Mutating a minibinder against peptide deformylase

The target was peptide deformylase from Bacteria candidate phyla, possibly a single domain of the protein.

Target sequence: MQPPLVIATIAPLYRHFAFYIFRFAFLSVFPILTGSDNPVLRRKVTNVTKVTKETLQLIKNLETTLRHVGGLGLAAPQIGVSSSVCIARFAGKLHTLINPSITWKSEETDFADEGCLSLPDLTVTVERPTKITVKYLDARGRPQERRLTGWDARVVQHETDHLRNILICDFPQISGTAVHVLPSSAEVV

Starting minibinder sequence: DDDFDLDAFDFNPNMSPEDAEKLIKMLKENFEQFVKLYDRYEKAMNDPDDFDDDAIDEVLELDEEVEKAMEKTMQMFQILFKIAQ

Here is the predicted structure of the unmutated complex.
Amino acid sequence: MQPPLVIATIAPLYRHFAFYIFRFAFLSVFPILTGSDNPVLRRKVTNVTKVTKETLQLIKNLETTLRHVGGLGLAAPQIGVSSSVCIARFAGKLHTLINPSITWKSEETDFADEGCLSLPDLTVTVERPTKITVKYLDARGRPQERRLTGWDARVVQHETDHLRNILICDFPQISGTAVHVLPSSAEVV
Amino acid sequence: DDDFDLDAFDFNPNMSPEDAEKLIKMLKENFEQFVKLYDRYEKAMNDPDDFDDDAIDEVLELDEEVEKAMEKTMQMFQILFKIAQ
């Protein structure tokens, strides 16, 4: 089949396929709310009592939005939903955490640079426990308990802070200055 | 046997007209499968009034299947657009 005929044959199919992409994926991409004073980022979240259609749609919206914008995690308040749900990448894959609760933290801490999708152009050096135990419900509503270390522990602490209305700009400035995102060492969480 | 391995597909700029037609046929078949999976996902998500464990599992499994089918279909379009250049 010659190139012009290839285009003429597949273009209607691609237009039809693009309609499904729009319905399945694009309508699930949400704007990230920004600003340290954004009232939605500071609003109390509601716990999830059971997995509903709305819960499943929220999880899809979080996952699809994070895939589109990039990063290691995303919390429901960042896309305008005041629910105790976040997603976080740890142990090599993306996890859903419903009603996460950090039940134990190590005394040992370390420092690392963190960025946040809701605070563009800001990097903050944040001191956090190096190890945690977190309890949560997975996307199926099943209880989970995980011991996490290192970056995995840091990512989950960052995302659970969002569900407690805490942003990285709230942390003490150990060096006395905020660091802007341009340093390549910062990870967007 | 309709598993299309896009990574194994070696695209020659001098592909025959018959090879392009075969790839378009495979695209149409994959797109039909994607639409069927999408319709099942929509029903699984929207038809139940209450979500028990089986209903939740079905939605999550279909979401993964739809995403995989969508990615495969997109890759086939990308190959065909490259031929058309």
């Amino acid at each position: 089949m010659q190139p012009p005929l290839v285009i003429a044959t597949i273009a209607p199919l691609y237009r039809h396929f693009a309609f499904y992409i729009f319905r399945f994926a694009f309508l699930s991409v949400f704007p990230i709310l920004t600003g340290s004073d954004n009232p939605v980022l500071r609003r109390k979240v509601t716990n999830v009592t059971k997995v509903t259609k709305e819960t499943l749609q929220l999880i899809k919206n979080l996952e699809t939005t994070l895939r589109h914008v990039g990063g290691l995690g995303l919390a429901a308040p960042q896309i305008g939903v005041s629910s105790s749900v976040c997603i976080a990448r740890f142990a090599g894959k993306l996890h859903t955490l419903i009603n996460p609760s950090i039940t134990w933290k190590s005394e040992e801490t370390d420092f690392a640079d963190e960025g946040c999708l809701s605070l563009p152009d800001l990097t903050v050096t944040v001191e956090r426990p190096t190890k945690i135990t977190v309890k949560y419900l997975d996307a199926r509503g099943r209880p989970q308990e995980r011991r996490l270390t290192g970056w995995d522990a840091r990512v989950v602490q960052h995302e659970t802070d969002h569900l407690r209305n805490i942003l990285i700009c709230d942390f003490p400035q150990i060096s006395g200055t905020a660091v802007h995102v341009l340093p390549s060492s910062a990870e967007v969480v | 046997d309709d598993d299309f391995d896009l990574d194994a597909f070696d695209f020659n700029p001098n592909m025959s007209p018959e090879d392009a037609e075969k790839l378009i046929k495979m695209l149409k078949e994959n797109f039909e499968q994607f639409v069927k999976l999408y319709d099942r996902y929509e029903k699984a998500m929207n038809d139940p009034d209450d979500f028990d464990d089986d209903a939740i599992d079905e939605v999550l499994e279909l979401d993964e299947e739809v995403e995989k089918a969508m990615e495969k279909t997109m890759q086939m379009f990308q190959i065909l657009f490259k031929i058309a250049q």

All structures and outcomes below were predicted by computation, and none was confirmed by experiment.

Trial 1. F31Y and M45D, both in the binder's helix 2, were together computed to be unfavorable, so the starting design remained the current lead. F31 had rested against target H16, F17 and Y20. Tyrosine gave up Y20, reached L13 and hydrogen-bonded to H16 and the backbone of F17. M45 had lain against target L56 and Q57, whereas aspartate made only a backbone hydrogen bond to target K53. The new polar bonds may not have repaid the lost packing, though the cost could not be assigned to either mutation.

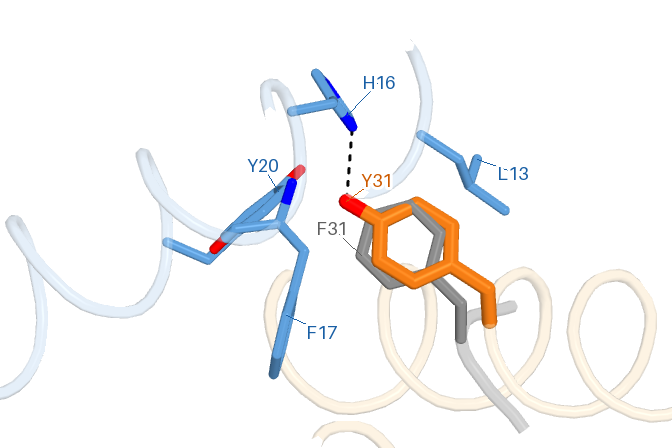
F31Y, with the old side chain in gray, the new one in orange and target L13, H16, F17 and Y20 in blue. Throughout, dashed lines are the polar contacts of just the one model drawn; a bond that most other predictions lack is treated as absent in the text.

Trial 2. The helix 2 mutations E18Y and E21R were computed to be neutral and were not kept. E18 had only grazed target M1, and tyrosine found no stable partner. Position 21 leaned on M1 as either glutamate or arginine, while binder P17 lost its backbone hydrogen bond to M1. Tolerance of the charge reversal suggested that this contact relied on the side chain's carbon stem more than its tip.

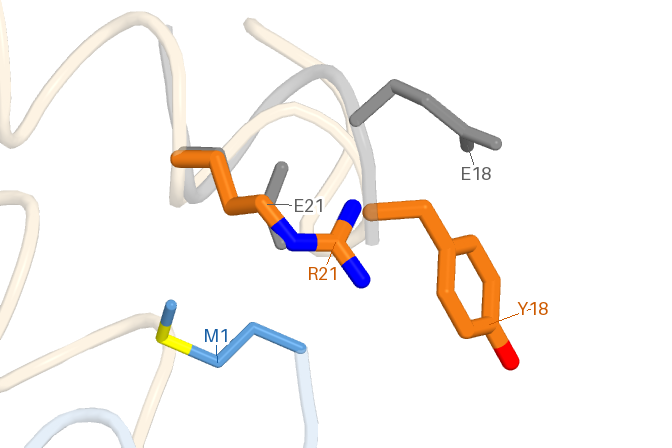
E21R and E18Y, shown with target M1.

Trial 3. Pairing K28F with Y41F in helix 2 made no appreciable computed difference, and the current lead stood. F28 kept the lysine's contact with target L13 and added T9. F41 stayed on target F24, as the tyrosine had, and also met K60. The hydroxyl at position 41 therefore seemed dispensable, and the extra contacts brought no evident reward.

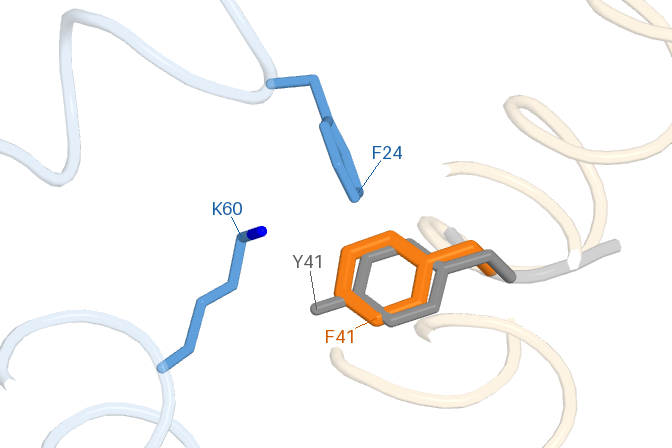
Y41F, shown with target F24 and K60.

Trial 4. A20I with Y38H, again in helix 2, was computed to be neutral and was set aside. Position 20 only brushed target M1 and V6, before and after. Histidine at 38 preserved the tyrosine's packing against target Y20 and F24 but dropped its hydrogen bond to R23, which suggested that this bond contributed little.

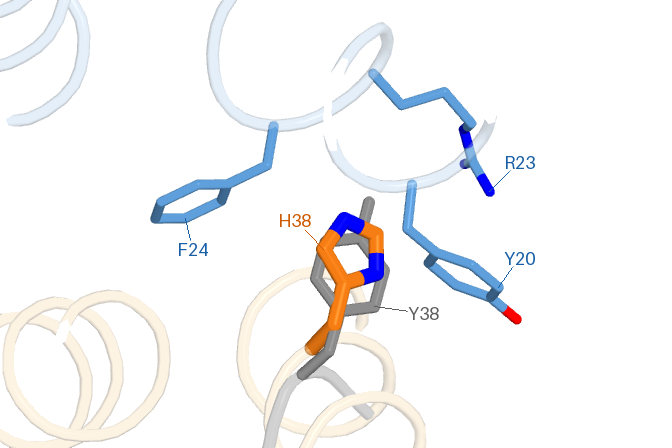
Y38H, shown with target Y20, R23 and F24.

Trial 5. The computed outcome was also level for Y38M with M45K, and neither was adopted. Methionine at 38 covered target Y20 and F24 without bonding to R23, so an aromatic ring did not appear essential there. At 45, lysine exchanged the methionine's packing on target L56 and Q57 for a hydrogen bond to Q57. Because this loss of packing was tolerated, the same loss probably did not fully explain trial 1.

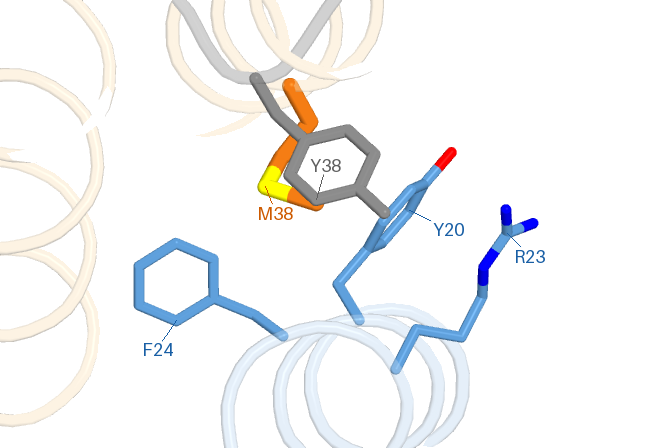
Y38M, shown with target Y20, R23 and F24.

Trial 6. In helix 3, V59T and L60Y were jointly computed to be unfavorable and were discarded. Threonine kept the valine's contact with target L56 but placed a hydroxyl near that nonpolar side chain. Y60 still met target A139 and R140, yet lost the leucine's contact with L56. Poorer nonpolar cover of target L56 was a plausible cause, and either mutation could have contributed.

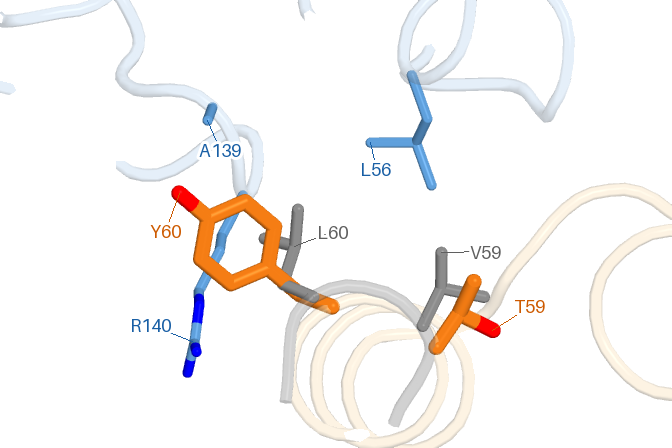
L60Y and V59T, shown with target L56, A139 and R140.

Trial 7. E18K in helix 2 and D57Y in helix 3 were computed to have no net effect, leaving the current lead in place. Lysine at 18 was as marginal to target M1 as glutamate had been. D57 had formed a salt bridge with target R140, and tyrosine lay against that arginine instead. An aromatic ring can pack well on arginine, which may have offset the lost charge pair.

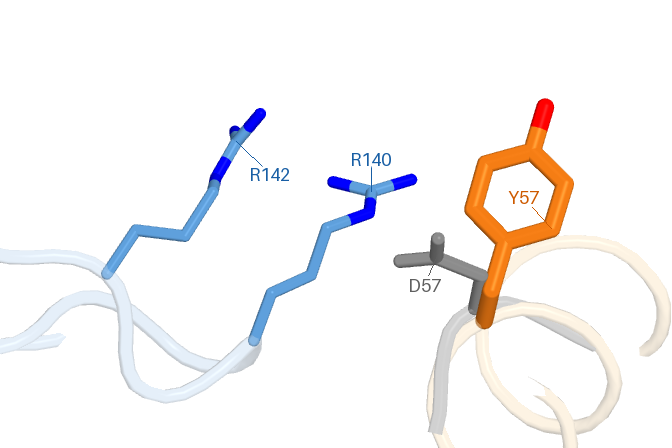
D57Y, shown with target R140 and R142.

Trial 8. On its own, M74F in helix 3 was computed to be neutral, and it was not retained. Both methionine and phenylalanine sat against target F17. The ring found no additional partner, so either large nonpolar side chain seemed adequate.

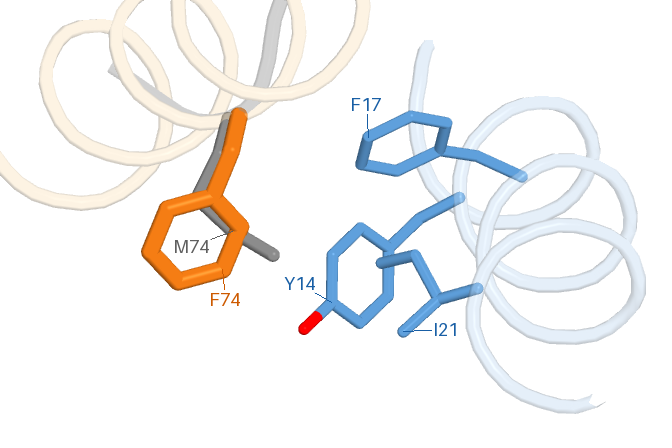
M74F, shown with target Y14, F17 and I21.

Trial 9. N14D, in a loop, and D39H, in helix 2, were computed to be favorable together, and this design became the current lead. Position 14 had no lasting contact with the target in either form. D39 had none either, but histidine, with its longer reach, hydrogen-bonded to target Y20. Meanwhile binder E42 lost its salt bridge to target R23. The new bond was the most visible explanation for the gain, although D39H was never tested alone.

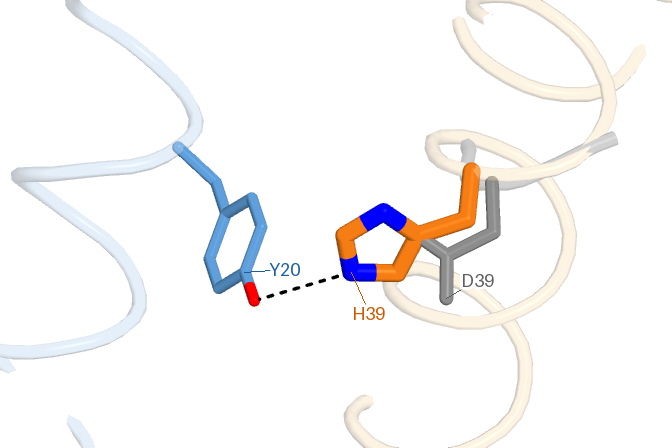
D39H, shown with target Y20.

Trial 10. The single mutation F81K, in helix 3, was computed to be unfavorable and was dropped. The phenylalanine had nestled against target I10 and Y14, while lysine hardly reached I10 and left Y14 altogether. A flexible, charged side chain was probably a poor substitute for a broad ring on this hydrophobic patch.

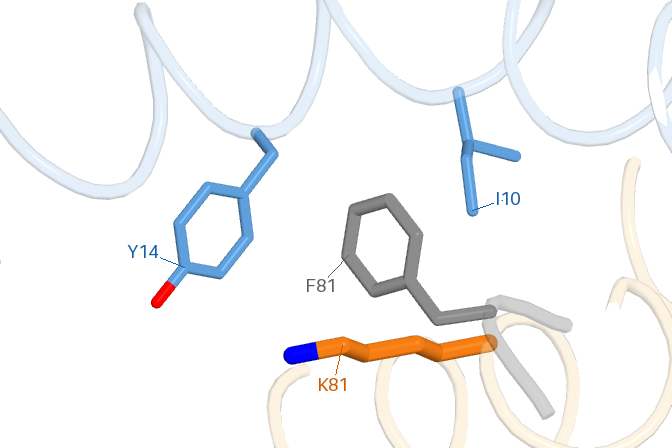
F81K, shown with target I10 and Y14.

Trial 11. E67A in helix 3 came out neutral in the computation, so glutamate stayed. Alanine retained contact with target F24 but could not form the salt bridge to target R67. Elsewhere, binder D57 gained a salt bridge to target R142. The bridge to R67 was apparently either worth little or easily compensated.

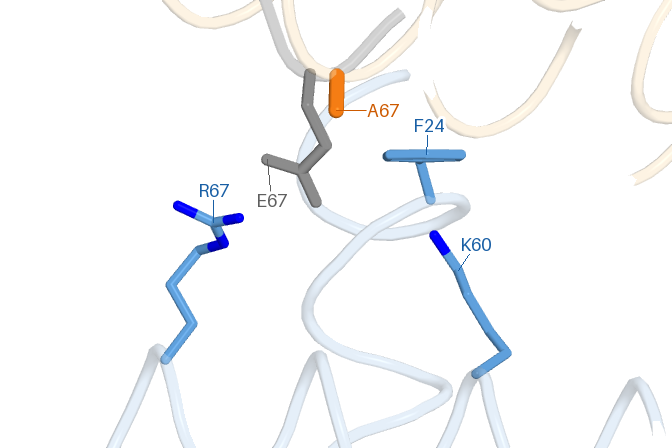
E67A, shown with target F24, K60 and R67.

Trial 12. Y41M in helix 2 was computed to be strongly unfavorable, and the current lead was unchanged. In that lead, Y41 packed against target F24 and K60, but methionine held no steady contact with the target. Binder Y38 also lost its packing on target R23, and the return of the salt bridge between binder E42 and R23 did not rescue the design. Since phenylalanine had been tolerated in trial 3, the flat, rigid ring was probably what position 41 needed.

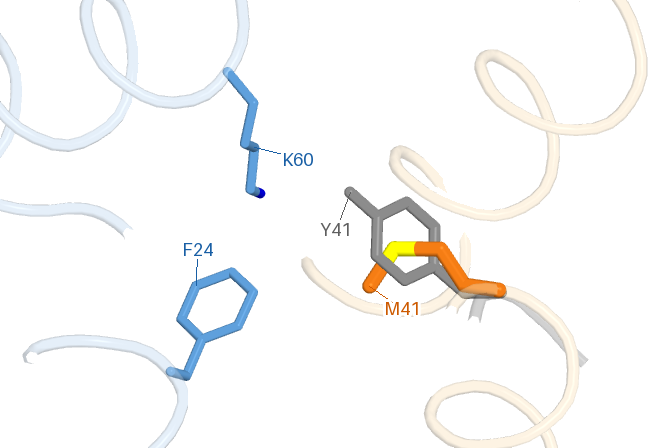
Y41M, shown with target F24 and K60.

Trial 13. E67W, tested alone, was computed to be favorable and was carried forward into the current lead. Glutamate had touched target F24 and paired with R67. Tryptophan gave up that salt bridge but spread across target F24, A25, T64 and R67. The bridge from binder D57 to target R142 appeared again, but it had also accompanied the neutral alanine. The gain thus most likely came from the wider surface covered by the indole ring.

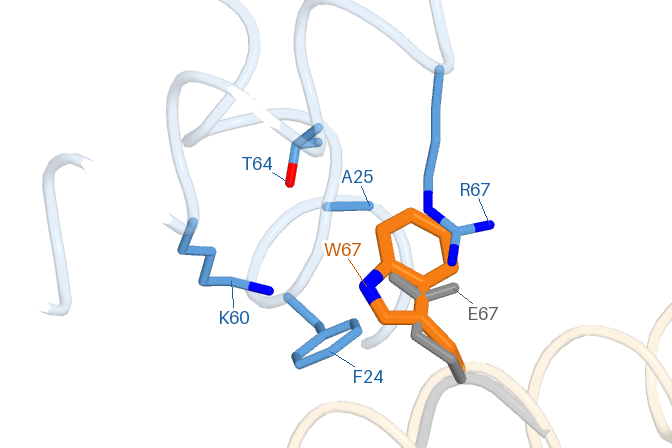
E67W, shown with target F24, A25, K60, T64 and R67.

Trial 14. For F31I in helix 2, the computed effect was negligible, and the mutation was not taken up. F31 had been touching target L13, H16, F17 and Y20, while the smaller isoleucine met just L13 and F17. Unlike position 41, this site seemed able to lose its ring without penalty.

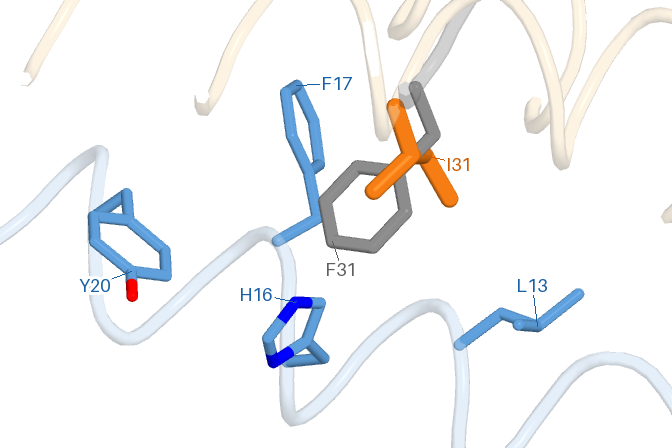
F31I, shown with target L13, H16, F17 and Y20.

Trial 15. F34H in helix 2, combined with M74E, F77T and I83M in helix 3, was computed to be unfavorable, and none was kept. F34 had packed against target F17 and Y20, but histidine only skimmed Y20. E74 left target F17 and barely reached I21. T77 kept target Y14 while losing the phenylalanine's contacts with L13 and F17. Position 83 stayed at the fringe, near target P3. Binder M70 also lost F17, and F81 lost Y14. Stripping nonpolar cover from target F17 was the likely problem, though no single mutation could be blamed.

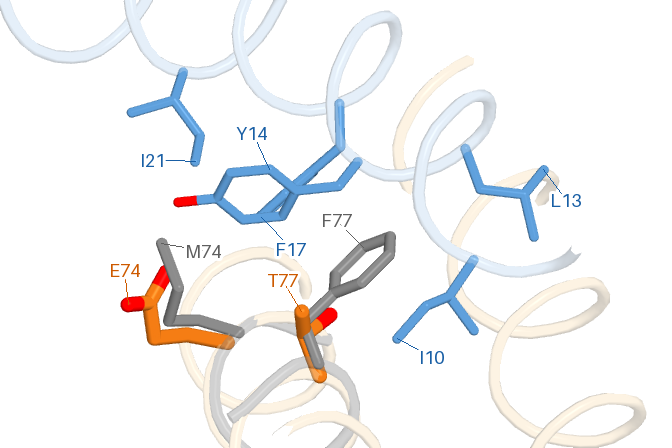
F77T and M74E, shown with target I10, L13, Y14, F17 and I21.

Trial 16. D57G and M74F in helix 3 were computed to be neutral as a pair, and the current lead held. Glycine surrendered the aspartate's salt bridges to target R140 and R142, but binder D53 took up both, perhaps masking a cost. Binder L60 slipped off target L56 and R140, so losing L56 there was not always harmful. F74 again matched the methionine's contact with target F17.

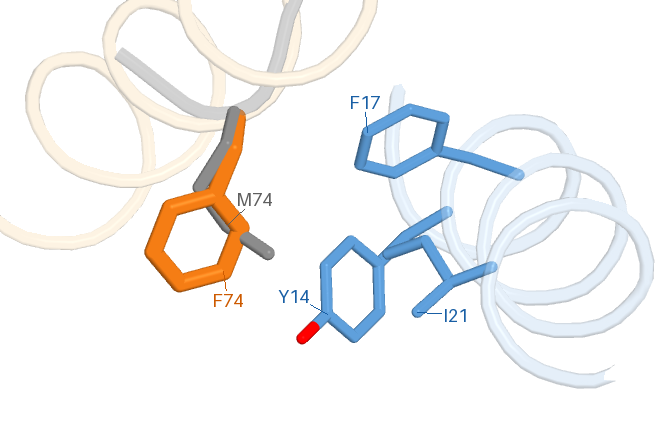
M74F, shown with target Y14, F17 and I21.

Trial 17. A20I and F31I in helix 2, with D63N and I83A in helix 3, were computed to be favorable, giving a new current lead. I20 lightly touched target M1 and V6, where alanine had made no steady contact. I31 kept only target L13 of the ring's former partners, and A83 lost the faint contact with target P3. D63 had formed a salt bridge with target K60 while sitting close to the like-charged target E63. Asparagine gave up the bridge and hydrogen-bonded to E63 instead. Relief of that repulsion was a reasonable explanation, since A20I and F31I had appeared in neutral trials, but D63N was not isolated.

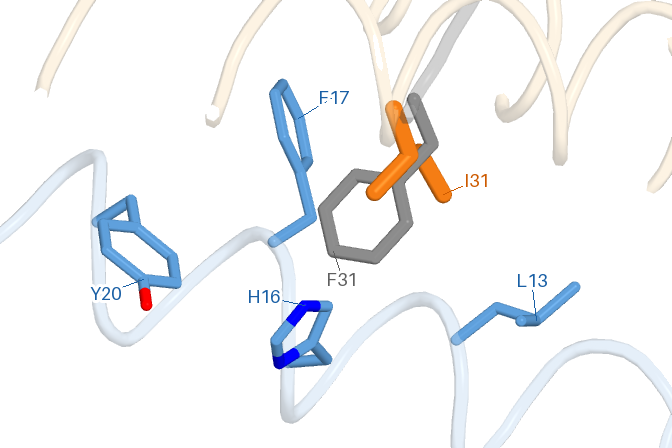
F31I, shown with target L13, H16, F17 and Y20.

The design from trial 17 was the best overall. It carried N14D, A20I, F31I, D39H, D63N, E67W and I83A, and it was computed to be far more favorable than the start, with a confidently predicted interface.

Final minibinder sequence: DDDFDLDAFDFNPDMSPEDIEKLIKMLKENIEQFVKLYHRYEKAMNDPDDFDDDAIDEVLELNEEVWKAMEKTMQMFQILFKAAQ

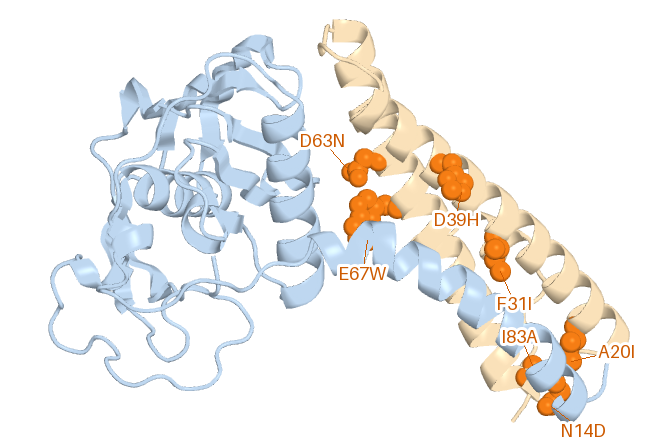
The final complex, with the target in pale blue, the binder in pale orange and side chains that differ from the start as orange spheres.

Taken together, the predictions favored broad nonpolar cover of target I10, L13, Y14, F17, Y20 and F24 by binder helices 2 and 3. The clearest preferences were an aromatic ring at binder position 41, against target F24 and K60; tryptophan at 67, against target F24, T64 and R67; and phenylalanine over lysine at 81, against target I10 and Y14. Evidence from combined mutations also favored keeping large nonpolar side chains at binder 34, 74 and 77 around target F17, and keeping V59 and L60 in the region of target L56 and A139. Binder positions 28, 31 and 38 accepted more variety.

Among polar residues, the predictions tentatively favored neutral asparagine at binder 63, beside target E63, and histidine at 39, although its bond to target Y20 was not among the final design's contacts. The salt bridges from binder 57 and 67 proved replaceable in the models. The changes to avoid were those that removed the ring at 41 or put charged or small polar side chains on the hydrophobic patch around target I10, Y14 and F17.